A binder of this YdhG-like domain-containing protein from Bacillota must suit a chemically mixed site, where aromatic side chains, which shed water readily, lie among hydroxyl and charged groups that need partners once covered. The structures and effects described here are a model's predictions and may not reflect real binding.

Target sequence: MVKTTYRTIQDYVQGCDEEYRGRIQDILSICRELVPDAEEKISWGLPTFLYHGYLVQVGQCKGYIGFYPGDDAIREFQEELASYKCTKTAIHLPLHEKLPLALIRRILIFCKEYNETHD

Starting binder, a 71-residue minibinder: QSAIEKLKKILEELIKKSGGDPPVLEDYKETIETKEDAKYILEELIYFVSYNPDDYEEFFKRLEEIKKELQ

The predicted pose of the binder on its target:
């Protein structure tokens, strides 16, 4: 990935390595579909969505896509995430595996609804 | 103290300074196991700190020193 300051999510995506770009774009598209009113920005170098507070981050890492729905979402979905490497705040989506788009969608719906009720 | 331990300490300080809001920083801290992990994450941090100098200038020199240790 070219090391530079990205000002927009679109610029970030253009700077991604080719094998990451489509996968990140798929996740971004789901975020925009489910939460069209979310504020988009770059925070700590990553695409970030805000909707009644922090919603999600996503970005290119070394050999995986980092998906950052936060610790509440990871705890809620821990059984369904059993086959993925997770940290307290992140799900590591291996680069050369099929994205679990249905699961990602369900996680984002949870995050959206959580923020709407805990604002 | 090793370069990895120094980097994790800086990550702890960054997380505390930001109020625990940047989920990617907690992930970085938990993910570092090897010198290669540290090199990758270090470059991400130096890059980001350079973008936000008013809040994070004090970390820049420490990160650059760790970068020299890892070379």
């Amino acid at each position: 990935m070219v090391k530079t300051t990205y000002r927009t999510i679109q610029d970030y995506v253009q700077g991604c390595d080719e094998e990451y770009r489509g996968r990140i774009q798929d996740i971004l598209s789901i975020c925009r579909e489910l939460v069209p009113d979310a504020e988009e920005k770059i925070s700590w170098g990553l695409p970030t969505f805000l909707y009644h507070g922090y919603l999600v981050q996503v970005g290119q890492c070394k050999g995986y896509i980092g998906f950052y729905p936060g610790d509440d979402a990871i705890r809620e979905f821990q059984e369904e995430l059993a086959s993925y490497k997770c940290t307290k705040t992140a799900i590591h989506l291996p680069l050369h595996e099929k994205l679990p788009l249905a699961l990602i969608r369900r996680i984002l719906i949870f995050c959206k609804e959580y923020n709407e009720t805990h604002d | 103290q090793s370069a990895i331990e120094k980097l994790k300490k800086i990550l702890e300080e960054l997380i505390k300074k930001s109020g625990g809001d940047p989920p990617v920083l907690e992930d970085y801290k938990e993910t570092i196991e090897t010198k290669e992990d540290a090199k990758y994450i270090l470059e991400e941090l130096i890059y980001f700190v350079s973008y936000n100098p008013d809040d994070y200038e004090e970390f820049f020199k420490r990160l650059e020193e760790i970068k020299k240790e890892l070379q």

Each variant was made from the incumbent, the best design to that point, and compared with it. All changes were to the binder.

The first variant combined E36W and Y51K in helix 3, where E36 grazed the target's K62 and Y51 lay against its T5. The predicted consequence was much poorer binding, with no reliable pose. Losing the tyrosine ring may have cost useful packing, but the two changes could not be separated.

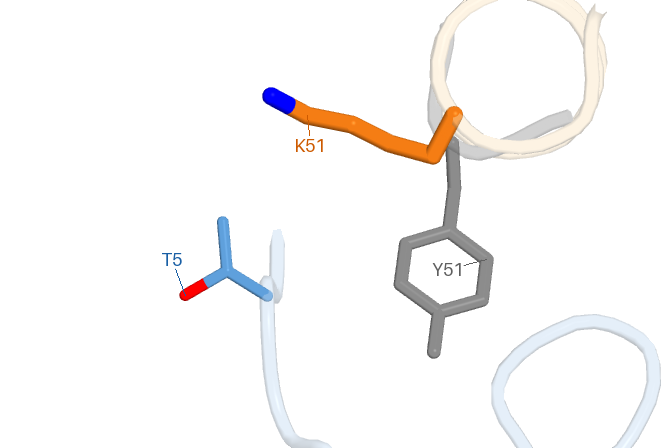
Y51K beside the target's T5, with the old side chain gray, the new one orange and target residues blue. The close-ups each come from a single predicted structure, whose polar contacts are dashed; a bond that most other predictions lack is treated as absent in the text.

D27N, E36T and E44K removed three acids. D27, in helix 2, had hydrogen-bonded to the target's Y68, T87 and H92, E36 had brushed its K62, and E44 had formed a salt bridge with its K3. The model gave severely impaired binding and could not place the binder with confidence. Asparagine swaps an accepting oxygen for a donor, which may have upset the bonds at 27.

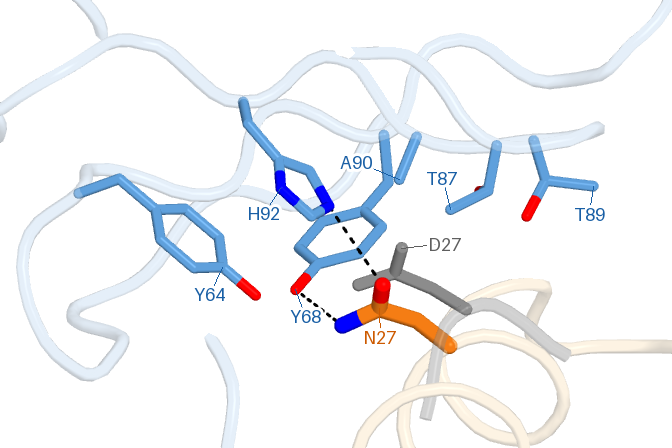
D27N among the target's Y68, T87 and H92.

P22I replaced a loop proline resting on the target's W44, while E44R reversed the charge facing its K3. Together they left an equally good predicted binder, and the incumbent stayed. Isoleucine kept the tryptophan contact and arginine found no lasting partner, suggesting that the salt bridge was dispensable.

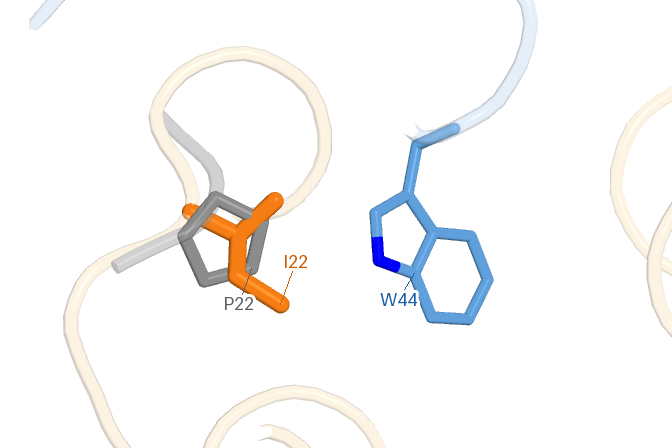
P22I next to the target's W44.

P22I returned with P23F and E26I. At the start of helix 2, P23 had touched the target's Y54, Y68 and T89, and E26 had also leaned on T89. Predicted binding improved, and this variant became the incumbent. F23 lay against the target's Y54, G70 and T89, keeping the backbone hydrogen bond to T89, while I26 covered that threonine too. More nonpolar surface here plausibly helped, though the contacts shifted widely. I22 left the target's W44 as S18 reached it, D21 engaged the target's K41 and S43, and D27 lost its bond to Y68.

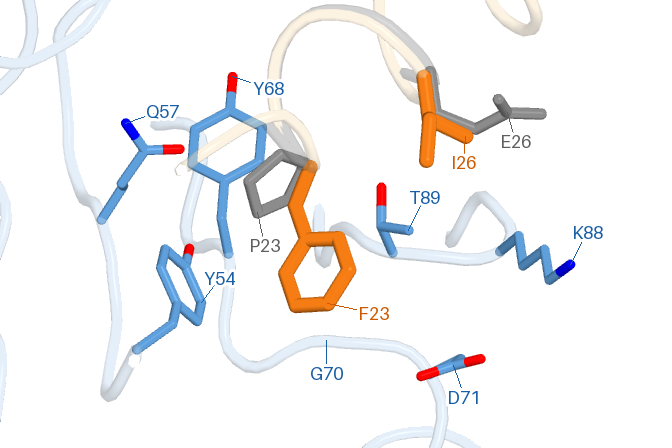
P23F and E26I near the target's Y54, Y68, G70 and T89.

I26L, D27E and Y56F were conservative changes to residues that met, respectively, the target's T89, its T87 and H92, and its W44. Modelled binding fell sharply, and no dependable pose emerged. One extra methylene at 27 could have carried the carboxylate past its partners, although either companion might have contributed.

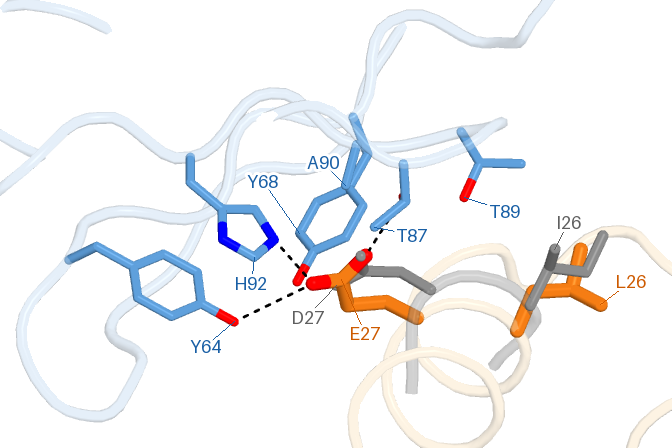
D27E and I26L by the target's T87, T89 and H92.

S18A and F48M altered two residues in contact with the target's W44. They made a far stronger predicted binder and were carried forward. Both new side chains still touched the tryptophan, and the binder's Y51 gained packing on the target's I42 and a hydrogen bond to the backbone of its Y6. Flexible methionine may have fitted the indole better than a rigid ring, and alanine may have spared a hydroxyl from burial.

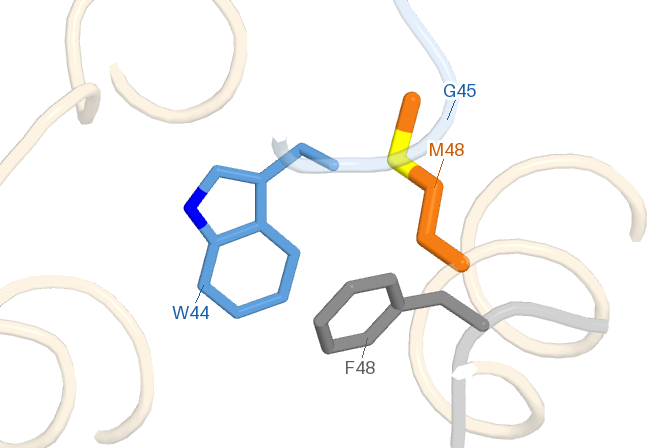
F48M beside the target's W44 and G45.

E36D shortened an acid that by then formed a salt bridge with the target's K62, and D54E lengthened one in helix 4 that had no steady contact. Binding held in the prediction, and neither change was kept. Neither new residue engaged the target, so this salt bridge also seemed to matter little.

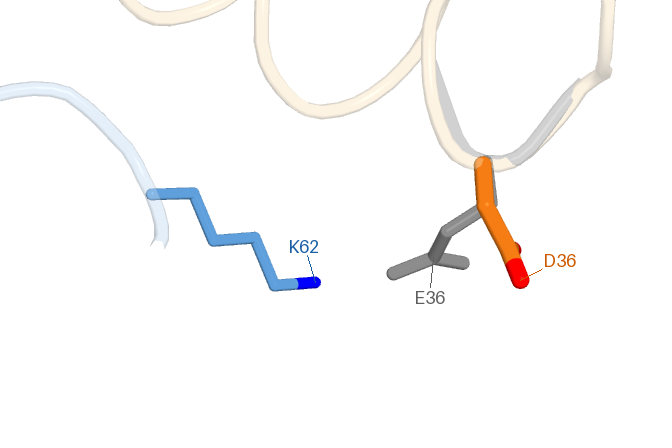
E36D and the target's K62.

E30Q neutralized a glutamate that lay on the target's T87 and bonded to the backbone of its K88, while M48F restored the ring beside its W44. The model indicated impaired binding. Q30 preserved its contacts and F48 still met the tryptophan, but the binder's Y51 and Y40 lost hydrogen bonds to the target backbone. The Y51 bond had thus come and gone with methionine, hinting that residue 48 governed how helix 3 sat.

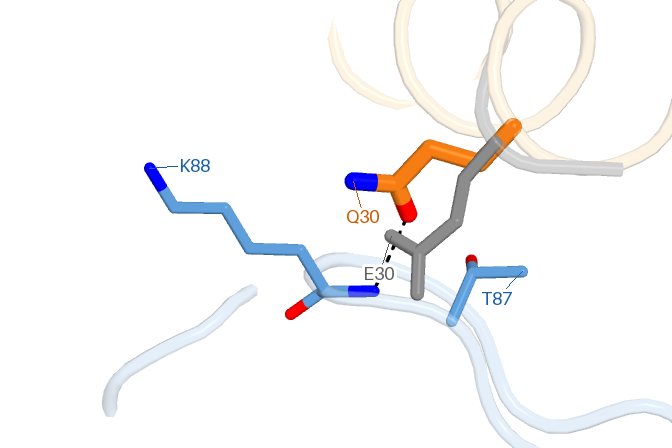
E30Q by the target's T87 and K88.

D21A, D27E and E44L changed acids that had engaged, in turn, the target's K41 and S43, its T87 and H92, and its K3. They left a far weaker predicted binder with no credible pose. Glutamate at 27 had now accompanied this result twice, strengthening the suspicion that reach mattered there.

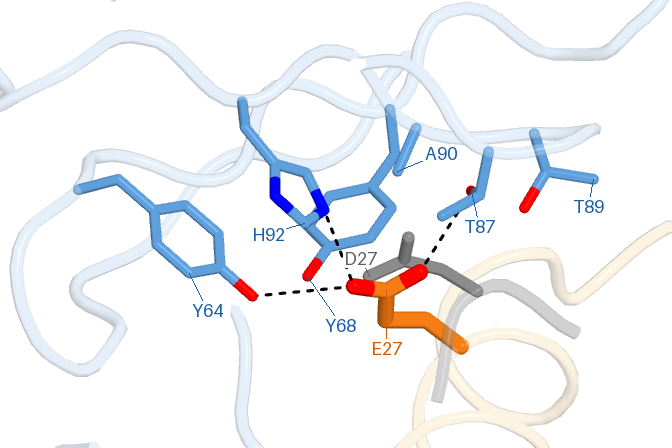
D27E among the target's Y68, T87 and H92.

D21K reversed the loop charge paired with the target's K41, and V49L enlarged a helix 3 residue that only skimmed its W44. The computed consequence was better binding, and both changes entered the incumbent. K21 had no stable partner, but L49 reached the tryptophan and I22 returned to it as A18 and V24 withdrew. The binder's T31 also met the target's H92, and Y47 bonded to the backbone of its G45. Better enclosure of the indole may have outweighed the lost salt bridge.

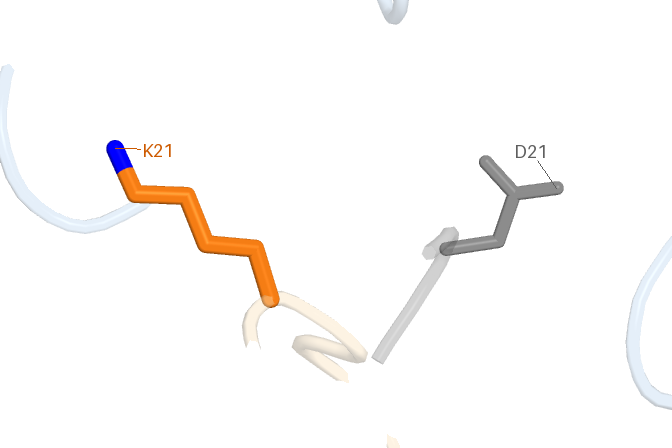
D21K, with the old binder laid onto the new pose and no target residue near enough to draw.

E30M removed the carboxylate at the target's T87 and K88, and Y40F took the hydroxyl from a ring lying on its C61 and K62. Binding was predicted to suffer greatly. Both positions lost their hold, and T31 parted from the target's H92. Methionine cannot reproduce the hydrogen bond that glutamate and glutamine both made, which may explain part of the loss.

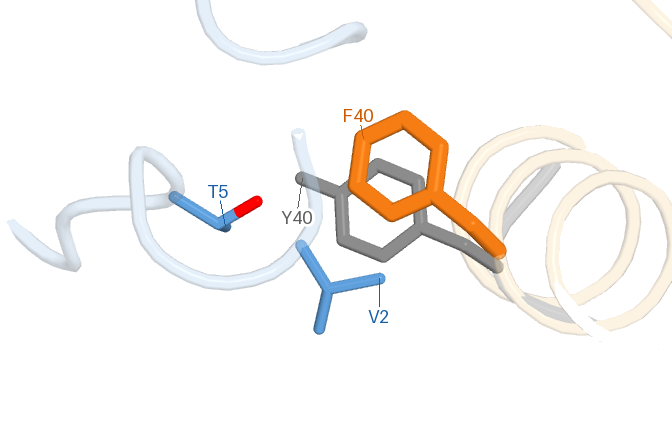
Y40F, with the old binder laid onto the new pose and the target's V2 and T5 drawn.

I22V trimmed a side chain on the target's W44, and F23I replaced the ring against its Y54, G70 and T89. The pair yielded a much weaker binder in the model. V22 still touched the tryptophan, while I23 kept the backbone bond but exchanged G70 for Y68, as proline had been placed. A branched side chain probably filled this space less well than a flat ring.

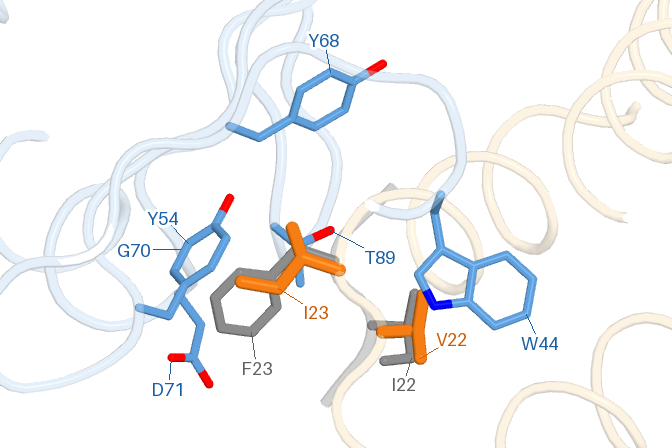
F23I and I22V with the target's W44, Y54, G70 and T89.

L25A cut back a helix 2 leucine on the target's W44, and E36D shortened the acid now barely reaching its K62. Expected binding worsened greatly, and the pose became uncertain. Since E36D had been tolerated earlier, the missing leucine was the likelier cause, perhaps leaving a gap beside the indole.

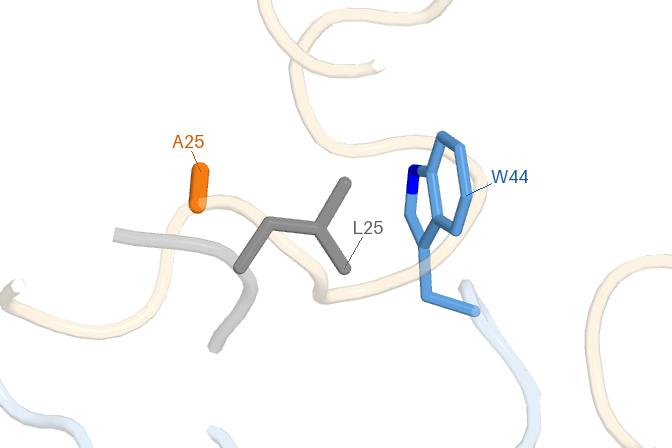
L25A by the target's W44, with the variant laid onto the earlier design's pose.

I22K, E43P and S50E came together. I22 had rested on the target's W44, E43 had no lasting contact, and S50 had grazed the target's K3 and T5. The model returned heavily impaired binding. K22 left the tryptophan, P43 touched nothing steadily, and E50 only brushed T5. Proline, lacking an amide hydrogen, may have distorted helix 3, a cost that contacts would not reveal.

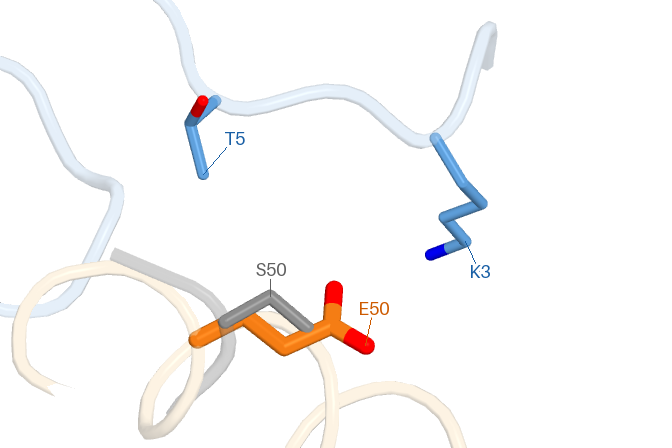
S50E near the target's K3 and T5.

F23I again removed the ring from the target's Y54, G70 and T89, this time with I46L at a position without steady target contact. The result was a far weaker predicted binder. L46 stayed uninvolved, and I23 again traded G70 for Y68. The repetition pointed to the lost ring, and D27 regaining its bond to the target's Y68 compensated in neither case.

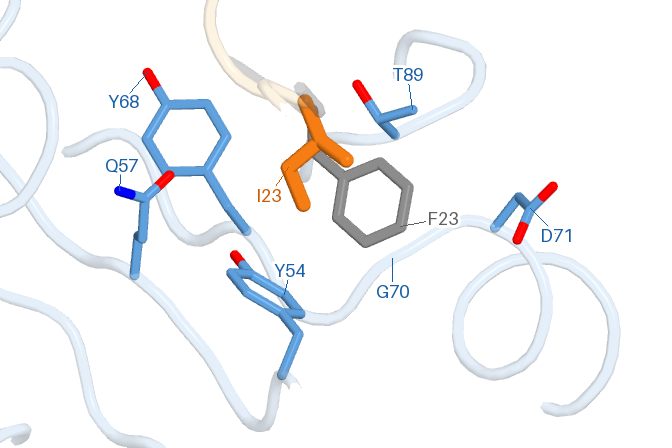
F23I among the target's Y54, Y68, G70 and T89.

E36W put bulk where glutamate had skimmed the target's K62, and Y47H shrank a ring that lay on its Y6 and G45 and bonded to the G45 backbone. Predicted binding worsened. W36 found no partner, while H47 turned to the target's K3 and T4, perhaps too short to make tyrosine's bond. The pose survived W36 here, casting some suspicion on Y51K in the first variant.

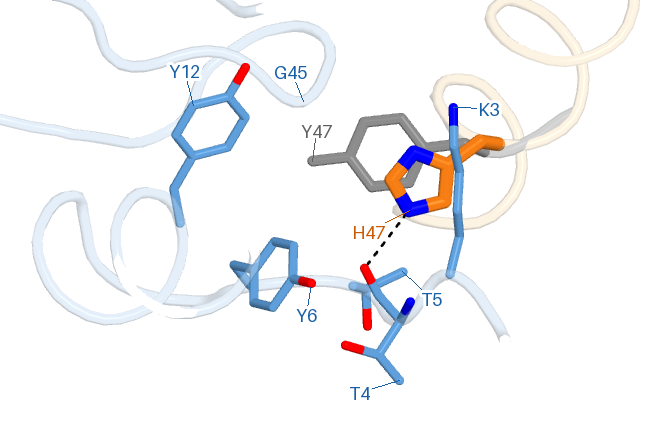
Y47H near the target's K3, T4, Y6 and G45.

D27M and E30W put nonpolar bulk in place of the acids bonded to the target's T87, H92 and K88 backbone. The model showed drastically impaired binding and no trustworthy pose. Those polar groups would presumably have been covered without suitable partners.

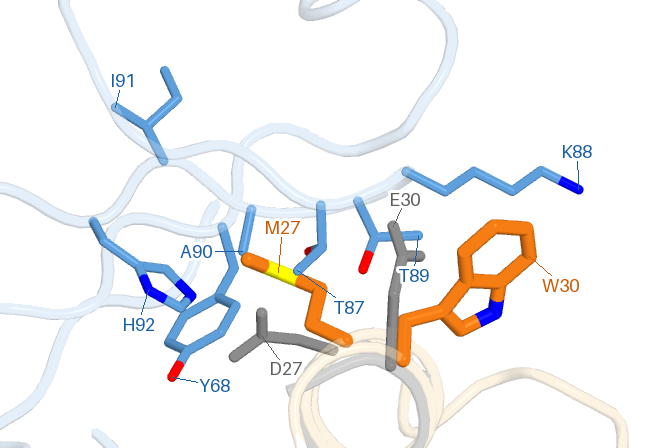
D27M and E30W by the target's T87, K88 and H92, with the variant laid onto the earlier design's pose.

The best design overall carried S18A, D21K, P22I, P23F, E26I, F48M and V49L. It was predicted to bind far better than the start, through a confidently modelled interface.

Final binder: QSAIEKLKKILEELIKKAGGKIFVLIDYKETIETKEDAKYILEELIYMLSYNPDDYEEFFKRLEEIKKELQ

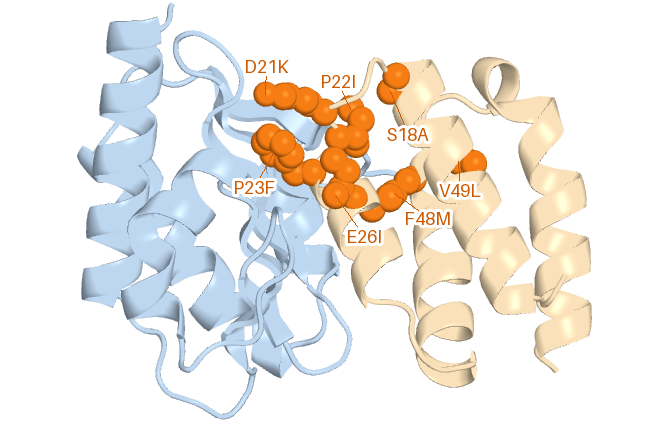
The final complex, with the target pale blue, the binder pale orange and side chains differing from the start as orange spheres.

The predictions favored a nonpolar enclosure for the target's W44, built from the binder's I22, L25, M48, L49 and Y56, and phenylalanine at 23 against the target's Y54, G70 and T89, with I26 alongside. They favored a short carboxylate at 27 for the target's T87 and H92, a hydrogen-bonding side chain at 30 for its K88 backbone, and tyrosines at 40, 47 and 51. The salt bridges from binder positions 21, 36 and 44 appeared expendable. Although changes were always tested in groups, the results argued against replacing D27, shrinking L25, removing the ring at 23, making position 30 nonpolar or putting proline within helix 3.